# Refining a helical minibinder against head completion nuclease

A tryptophan, with its broad, flat ring, sits on a helix of head completion nuclease, close to a loop bearing lysine and arginine. This mix of nonpolar surface and positive charge is the site addressed here by a 64-residue minibinder.

Target sequence (possibly one domain of the protein): MTYHTMYMAYKGKFKPKHTKKYKGDPTQIIYRSLWEKKFMEYCDLTENISQWQSEEFWIPYKNPLDRKMHRYFPDFFIKYQDANGKKRSVVIEVKPKKQCKSPPKNPKKRTKAWAHDVQTWVINQAKWEAAEQYCADRKYEFKIMTEDDLGISHDRRRY

Starting binder: MSVEEGIEALGELMEERFEELEELEEEGGEEARRRYRKLREDFIELLRENPPFRSKYRRFLRRR

Here is the predicted structure of the unmutated complex.
């Protein structure tokens, strides 16, 4: 069992303390990793974050592998006030740093695992390109955040 | 790698697998037929996961 697999298998319902900050049904908030849970806690408890939502909207993208339109559900959307008092809207995809690197183009052996990694990478690039455009059209920011960006500890022992 | 490079890399994998199937089919014999059947199953699964490549191998997919 890899650390990646262990994190992906961890699921539960998040119960916010400040339900009015959440845009959606606050009784149906699902996390699928410990660091998603930590980000939800951050959103819930941080005064400067006035609104947040988890997987409540989608962005259309063309899947390059099947050439069909699909729905991409970003992990989070938040509205917050920055240090200068400016209000910002940010679409956030949360991804382990490991998954932010492309697979090698010319591996020593073209395994099933490598092929899966290439498929995932290609789909993610298409999703993120569509998300960048979606955000640019609306003056939102799009961010891919890793565990380092969230300032949370990586606790592998829970798996 | 780019999206285009990724698609090309997957296509090269399909070509390698198909060439290997052709070689096993030409080789003949019980061991080669056993390897062919296993590789064929793996190749068909790979094509199902990557639909746009299926059209290139349509005649192969309809064989027996």
């Amino acid at each position: 069992m890899t650390y990646h697999t262990m994190y992906m298998a961890y699921k539960g319902k998040f119960k916010p303390k400040h339900t009015k900050k959440y845009k959606g049904d606050p009784t149906q908030i699902i996390y699928r990793s410990l660091w998603e849970k930590k980000f939800m806690e951050y959103c819930d408890l941080t005064e400067n974050i006035s609104q947040w939502q988890s997987e409540e909207f989608w962005i259309p993208y063309k899947n390059p592998l099947d050439r069909k339109m699909h729905r991409y559900f970003p992990d989070f959307f938040i509205k917050y006030q920055d240090a200068n008092g400016k209000k910002r809207s940010v679409v956030i995809e949360v991804k382990p740093k490991k998954q932010c690197k492309s697979p090698p183009k010319n591996p020593k052996k073209r395994t099933k695992a490598w092929a899966h990694d290439v498929q995932t990478w290609v789909i993610n690039q298409a999703k993120w390109e569509a998300a960048e455009q979606y955000c640019a059209d609306r003056k939102y920011e799009f961010k891919i955040m890793t565990e380092d960006d969230l300032g949370i500890s990586h606790d592998r022992r829970r798996y | 790698m780019s999206v285009e490079e990724g698609i090309e890399a997957l296509g090269e994998l399909m070509e390698e697998r198909f060439e290997e199937l052709e070689e096993l089919e030409e080789e003949g014999g019980e061991e080669a037929r056993r390897r062919y059947r296993k590789l064929r199953e793996d190749f068909i699964e790979l094509l199902r996961e990557n639909p746009p490549f299926r059209s290139k191998y349509r005649r192969f997919l309809r064989r027996r």

All structures and binding effects below come from computation, and none has been measured in a laboratory.

The binder's first helix lies against target Trp114, Ala115 and Val118, with its glutamates paired to target Lys105 and Arg110. Its second helix faces target Lys112, and its third begins beside target Leu65. Each step applies substitutions to the parent sequence, meaning the best binder so far, and is judged against it. Binder residues discussed are numbered 55 or lower, and target residues 64 or higher.

## 1. Positions 1, 16 and 46

With p.Met1Pro/p.Glu16Asp/p.Leu46Thr, predicted affinity decreases sharply, and the binder has no reliable placement. In the parent, Met1 rests on target Pro103 and Val118 and hydrogen-bonds through its backbone to Ser102 and Trp121. Glu16 forms a salt bridge with target Arg110, while Leu46 only grazes the target. Proline's rigid ring may disturb the N-terminal contacts, but the three effects cannot be separated. The parent is kept.

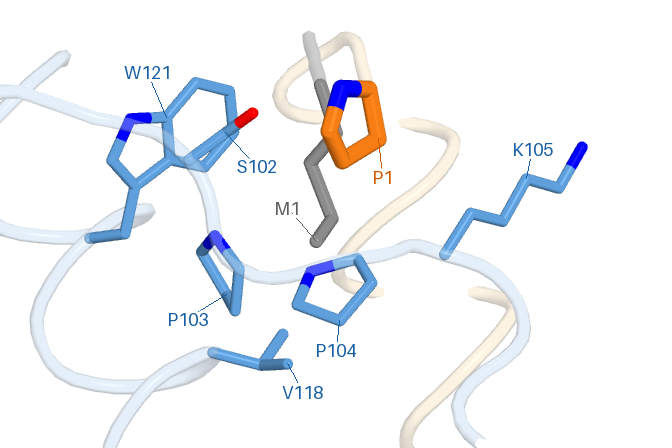
Binder p.Met1Pro near target Pro103, Val118 and Trp121, with the old side chain gray, the new one orange and target residues blue. In every panel, a dashed line is a polar contact in that particular model; the text goes by what most predictions agree on, which may be fewer bonds.

## 2. Positions 5 and 9

The pair p.Glu5Asp/p.Ala9Trp is computed to be strongly unfavorable and is discarded. Binder Glu5 normally pairs with target Lys105, and Ala9 sits against Trp114. Aspartate has a shorter reach, and tryptophan may be too bulky here, though the modelled complex is too uncertain to confirm either idea.

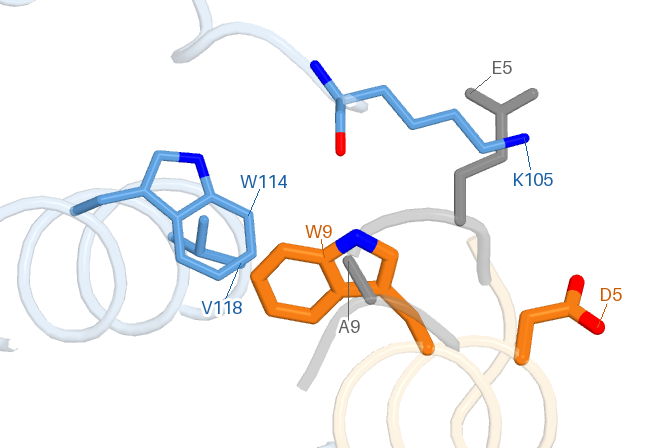
Binder p.Glu5Asp/p.Ala9Trp laid onto the parent's pose, beside target Lys105, Trp114 and Val118.

## 3. Positions 5 and 10

For p.Glu5Asp/p.Leu10Asn, predicted affinity decreases greatly, with no dependable pose, so the parent stands. Binder Leu10 nestles against target Ala115, Val118 and Gln119. Asparagine probably suits this largely nonpolar patch poorly, because burying an amide costs it hydrogen bonds to water. The shortened acid at position 5 may also contribute.

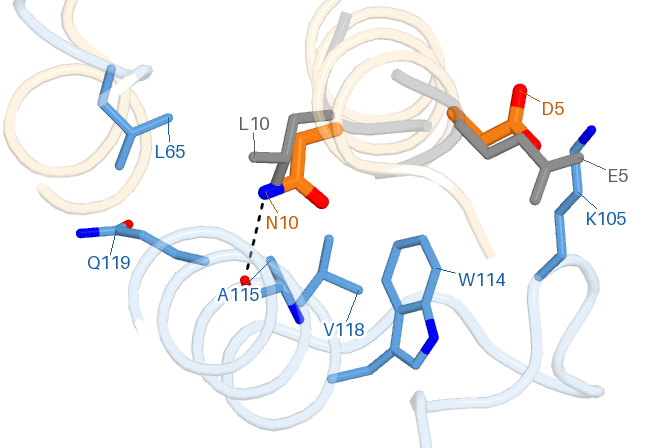
Binder p.Glu5Asp/p.Leu10Asn with target Lys105, Ala115, Val118 and Gln119.

## 4. Positions 13, 16 and 49

The set p.Leu13Phe/p.Glu16Leu/p.Glu49Lys is predicted to be harmless but no improvement, and is not adopted. Binder Leu13 touches target Arg110 and Trp114, and the larger phenylalanine adds Thr111 and Ala115. However, Leu16 gives up the Arg110 salt bridge, and binder Met1, Val3 and Arg17 each lose a contact. Position 49 skims target Gln119 with either charge. Gains and losses may cancel.

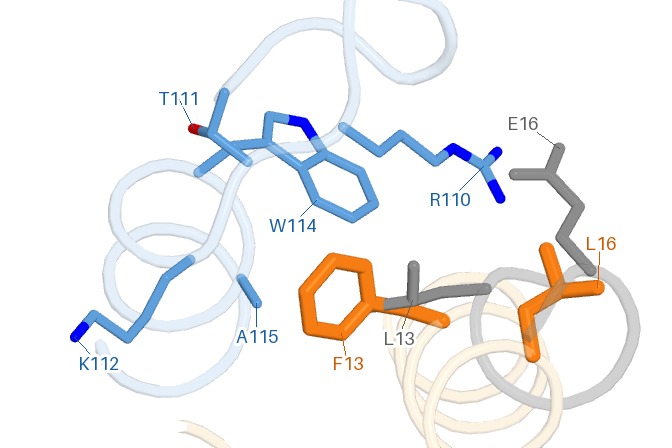
Binder p.Leu13Phe/p.Glu16Leu beside target Arg110, Thr111, Trp114 and Ala115.

## 5. Positions 45 and 46

Introducing p.Glu45Gln/p.Leu46Met is predicted to be harmful. Neutral Gln45 loses the salt bridge to target Lys112, and Met46 lacks even leucine's light contact with Ala115 and Gln119. Binder Glu16 also loses its bridge to Arg110. Weaker charge pairing is a plausible cause, and the parent remains.

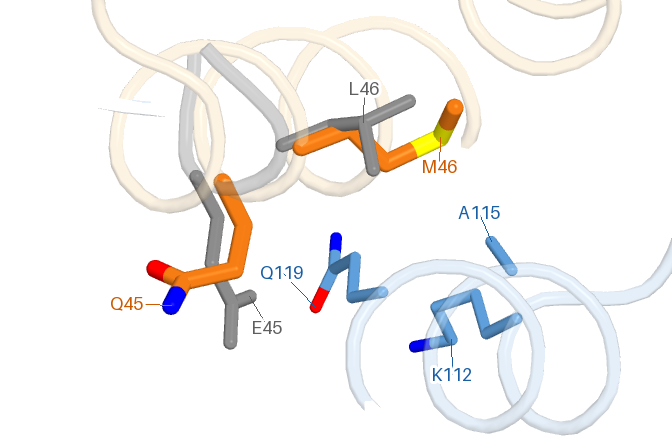
Binder p.Glu45Gln/p.Leu46Met near target Lys112, Ala115 and Gln119.

## 6. Positions 9, 13 and 50

After p.Ala9Phe/p.Leu13Met/p.Asn50Ser, predicted affinity is essentially unchanged. Binder Phe9 reaches target Lys105 as well as Trp114, Met13 adds Ala115, and Ser50 preserves the hydrogen bond to Gln119. Position 9 can evidently hold a ring, but these and other added contacts bring no computed gain. Nothing is carried forward.

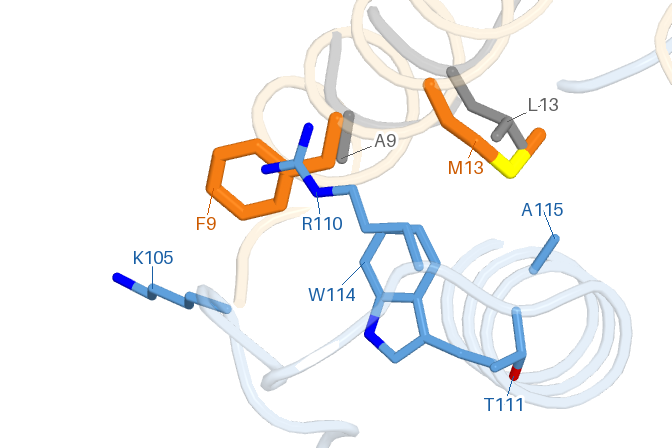
Binder p.Ala9Phe/p.Leu13Met around target Lys105, Arg110, Trp114 and Ala115.

## 7. Positions 3 and 55

The combination p.Val3Ile/p.Ser55Arg is computed to be favorable and becomes the parent sequence. Binder Val3 packs only against target Pro64, whereas isoleucine, one carbon larger, also reaches Gln125 and Ala126. Position 55 has no lasting target contact before or after. Fuller packing at position 3 is the likelier explanation, although neither substitution is tested alone.

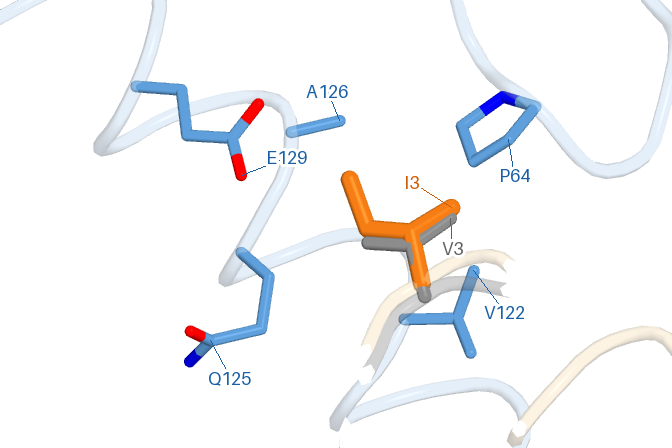
Binder p.Val3Ile among target Pro64, Val122, Gln125 and Ala126.

## 8. Positions 10 and 46

With p.Leu10Asn/p.Leu46Val, predicted affinity decreases steeply and no trustworthy complex emerges, so the pair is dropped. Binder Leu46 only brushes target Ala115 and Gln119, while Leu10 sits firmly on those residues and Val118. Asn10 has now fared badly with two different partners, suggesting that this position needs a hydrophobic side chain.

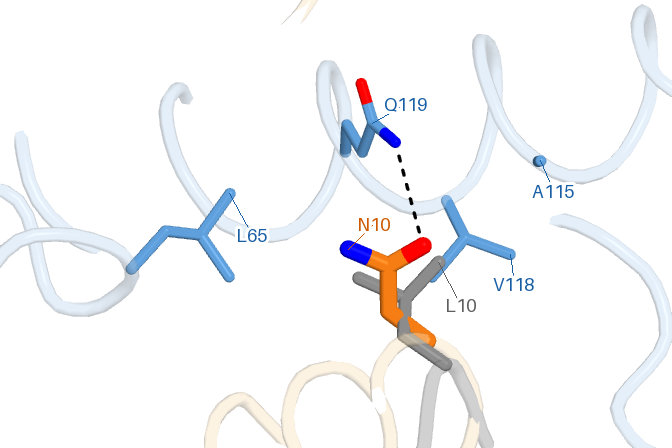
Binder p.Leu10Asn facing target Leu65, Ala115, Val118 and Gln119.

## 9. Positions 1 and 9

The variant p.Met1Tyr/p.Ala9Lys is predicted to be very harmful and is set aside, its pose unresolved. In the parent, Met1 lies against target Pro103, Lys105 and Trp121, and Ala9 against Trp114. Tyrosine may fit less readily than flexible methionine, and binder Lys9 could be repelled by target Lys105. Either might account for the result.

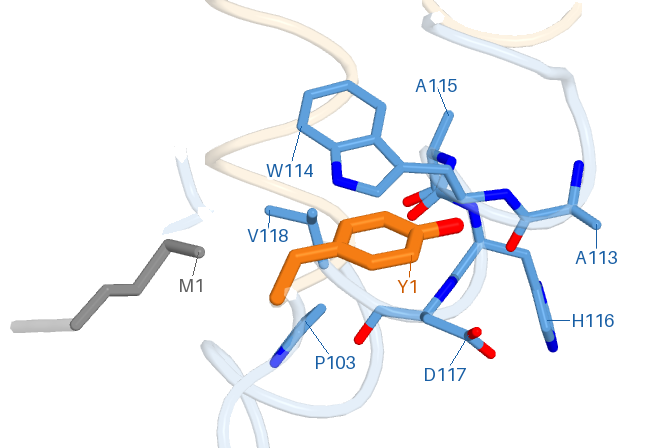
Binder p.Met1Tyr laid onto the parent's pose, with target Pro103, Trp114 and Val118.

## 10. Positions 9 and 13

With p.Ala9Leu/p.Leu13Phe, predicted affinity increases, and both substitutions enter the parent sequence. Binder Leu9 keeps alanine's contact with target Trp114 and adds Lys105, whose long hydrocarbon stem can serve as a packing surface. Phe13 again spans Arg110, Thr111, Trp114 and Ala115.

One helical turn apart, the two side chains face the same tryptophan. Covering it more fully seems to outweigh the loss of binder Glu5's packing against Lys105 and of Arg17's hydrogen bond to the Arg110 backbone. The credit belongs to the pair.

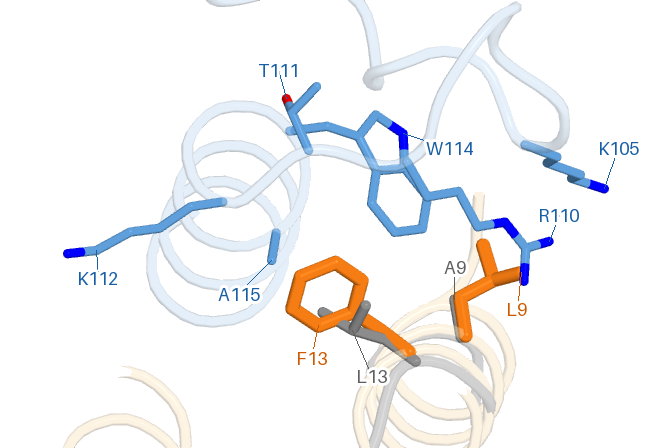
Binder p.Ala9Leu/p.Leu13Phe with target Lys105, Arg110, Thr111, Trp114 and Ala115.

## 11. Positions 3, 7 and 13

The set p.Ile3Met/p.Ile7Met/p.Phe13Leu is computed to be unfavorable and is not retained. Binder Met3 keeps isoleucine's partners, and Met7 sits more closely on target Pro64 and Leu65. Leu13, however, only grazes Arg110, Trp114 and Ala115, and binder Asp42 stops packing against Lys112. Although Arg17 regains its hydrogen bond, losing the phenyl ring probably matters more.

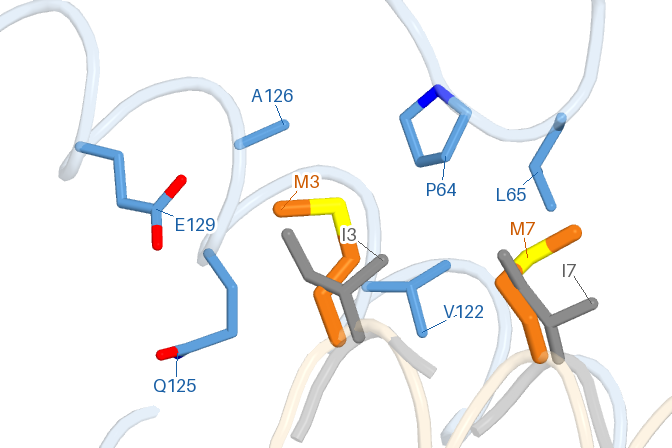
Binder p.Ile3Met/p.Ile7Met near target Pro64, Leu65, Gln125 and Ala126.

## 12. Positions 7 and 43

Predicted affinity decreases with p.Ile7Lys/p.Phe43Val, leaving the parent in place. Binder Lys7 packs against target Pro64 but brings a charge to the nonpolar area that isoleucine lightly touched. Position 43 has no stable target contact in either form, so shrinking it may affect the binder's own fold. Binder Glu45 and Leu46 gain packing, while the Glu16 bridge to Arg110 and the Glu49 hydrogen bond to Gln119 disappear.

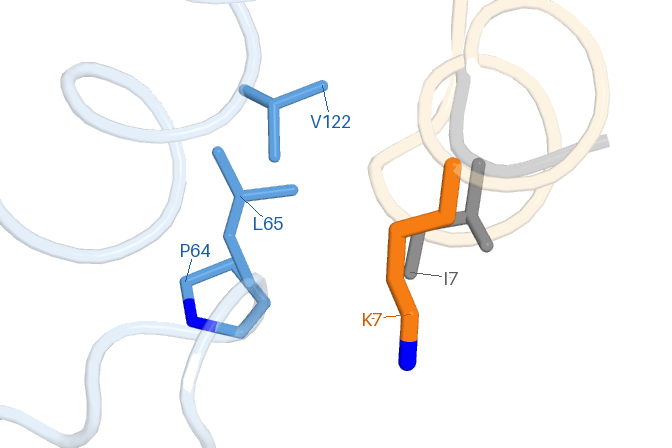
Binder p.Ile7Lys beside target Pro64, Leu65 and Val122.

## 13. Positions 43 and 45

The pair p.Phe43Val/p.Glu45Asp is predicted to be harmful and is discarded. Binder Asp45 gains a salt bridge to target Lys112, which Glu45 no longer makes in this parent. Yet Glu49 loses Gln119, Pro51 loses Asp66, and Pro52 loses Arg67, while binder Arg55 approaches the like-charged target Lys68. Val43 is common to this step and the previous one, hinting that phenylalanine supports the interface indirectly.

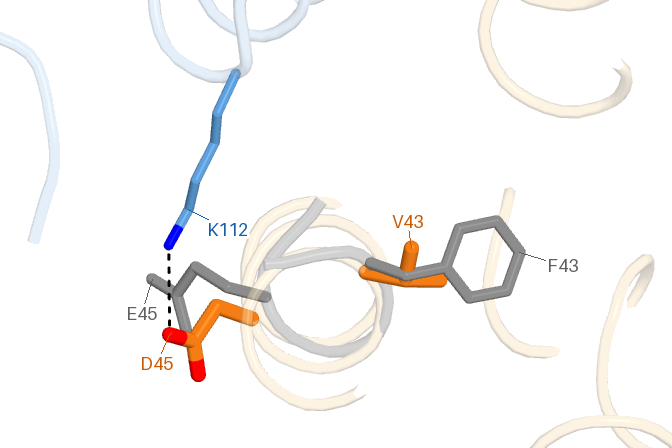
Binder p.Phe43Val/p.Glu45Asp and target Lys112, with the parent laid onto the new pose.

## 14. Positions 16 and 51

The effect of p.Glu16Trp/p.Pro51Asn is computed to be neutral, and the parent is kept. Binder Trp16 trades the Arg110 salt bridge for a glancing touch. Asn51 leaves target Asp66 and merely brushes Leu65 and Gln119. New packing by binder Ile3 and Leu46 may offset these losses and those at Glu49 and Pro52.

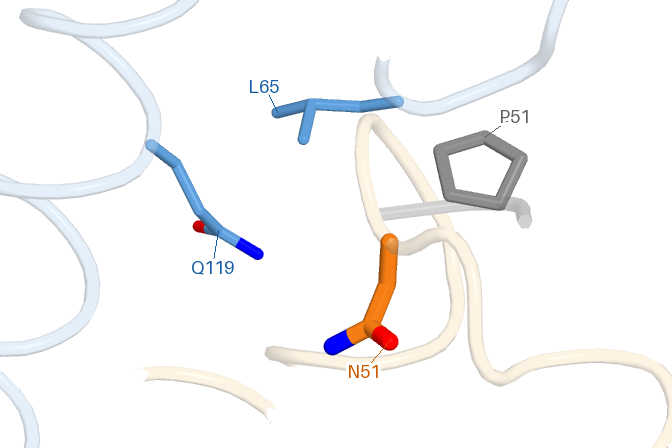
Binder p.Pro51Asn near target Leu65 and Gln119, with the parent laid onto the new pose.

## 15. Positions 16 and 42

The variant p.Glu16Gln/p.Asp42Glu is predicted to be harmless, with no gain to carry forward. Binder Gln16 and Glu42 lose their respective salt bridges to target Arg110 and Lys112, keeping only faint contact. Such bridges may be worth little on balance, since charged groups also interact well with water.

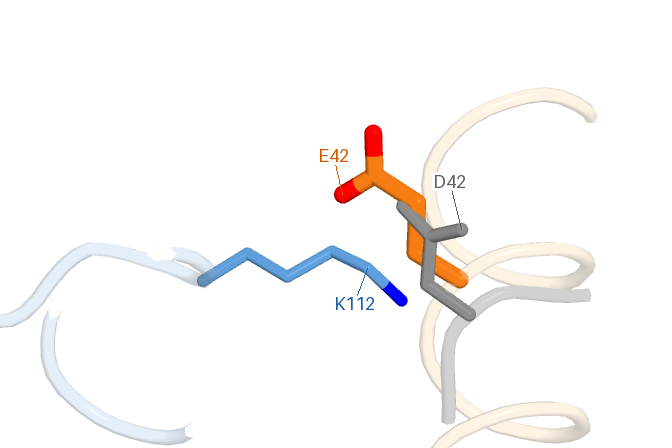
Binder p.Asp42Glu next to target Lys112.

## 16. Positions 44, 45 and 52

With p.Ile44Glu/p.Glu45Asp/p.Pro52Val, predicted affinity increases, and all three are adopted. Positions 44 and 45 have no persistent target contact before or after. Binder Val52 keeps proline's packing against target Leu65 and Arg67 and adds a backbone-to-backbone hydrogen bond with Leu65. Proline lacks the amide hydrogen that valine offers, which makes this a plausible source of the gain, though it is not isolated. Binder Leu10 also gains contact with Leu65.

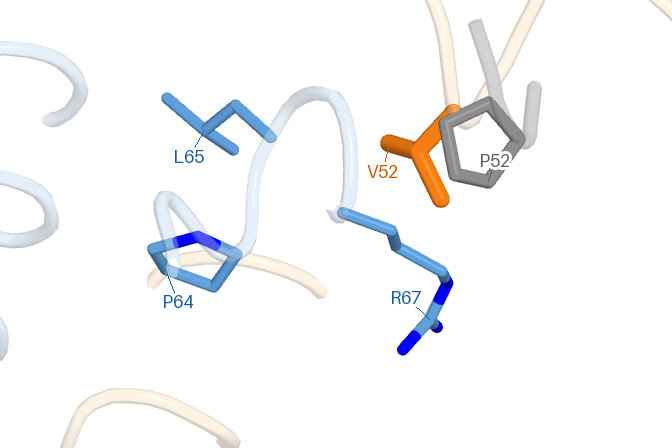
Binder p.Pro52Val alongside target Pro64, Leu65 and Arg67.

## The resulting binder

The best design comes from step 16 and carries p.Val3Ile/p.Ala9Leu/p.Leu13Phe/p.Ile44Glu/p.Glu45Asp/p.Pro52Val/p.Ser55Arg. Its predicted affinity is far above that of the starting binder, and its interface is modelled with confidence.

Final binder: MSIEEGIELLGEFMEERFEELEELEEEGGEEARRRYRKLREDFEDLLRENPVFRRKYRRFLRRR

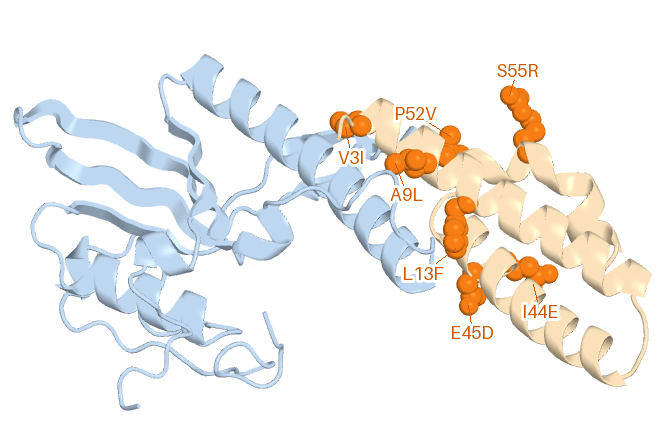
The whole final complex, with the target pale blue, the binder pale orange and side chains that differ from the start as orange spheres.

## What this target wants from a binder

The predictions favor a hydrophobic face along the binder's first helix: Leu9 and Phe13 over target Trp114, Leu10 against Ala115 and Val118, and Ile3 between Pro64 and Ala126. They also favor keeping Met1 beside target Pro103 and Trp121. At the other end, binder Val52 combines nonpolar packing with a backbone bond to target Leu65, while Glu49 and Asn50 hydrogen-bond to Gln119.

Acids complement the target's charges, with binder Glu5 meeting Lys105, Glu12 and Glu16 meeting Arg110, and Asp42 meeting Lys112. The bridges at 16 and 42 appear dispensable.

The predictions argue most consistently against Asn10, Asp5, Val43 and replacing Met1, and more tentatively against Trp9, Lys9 and Lys7. Each was seen only alongside other substitutions, so these cautions remain inferences.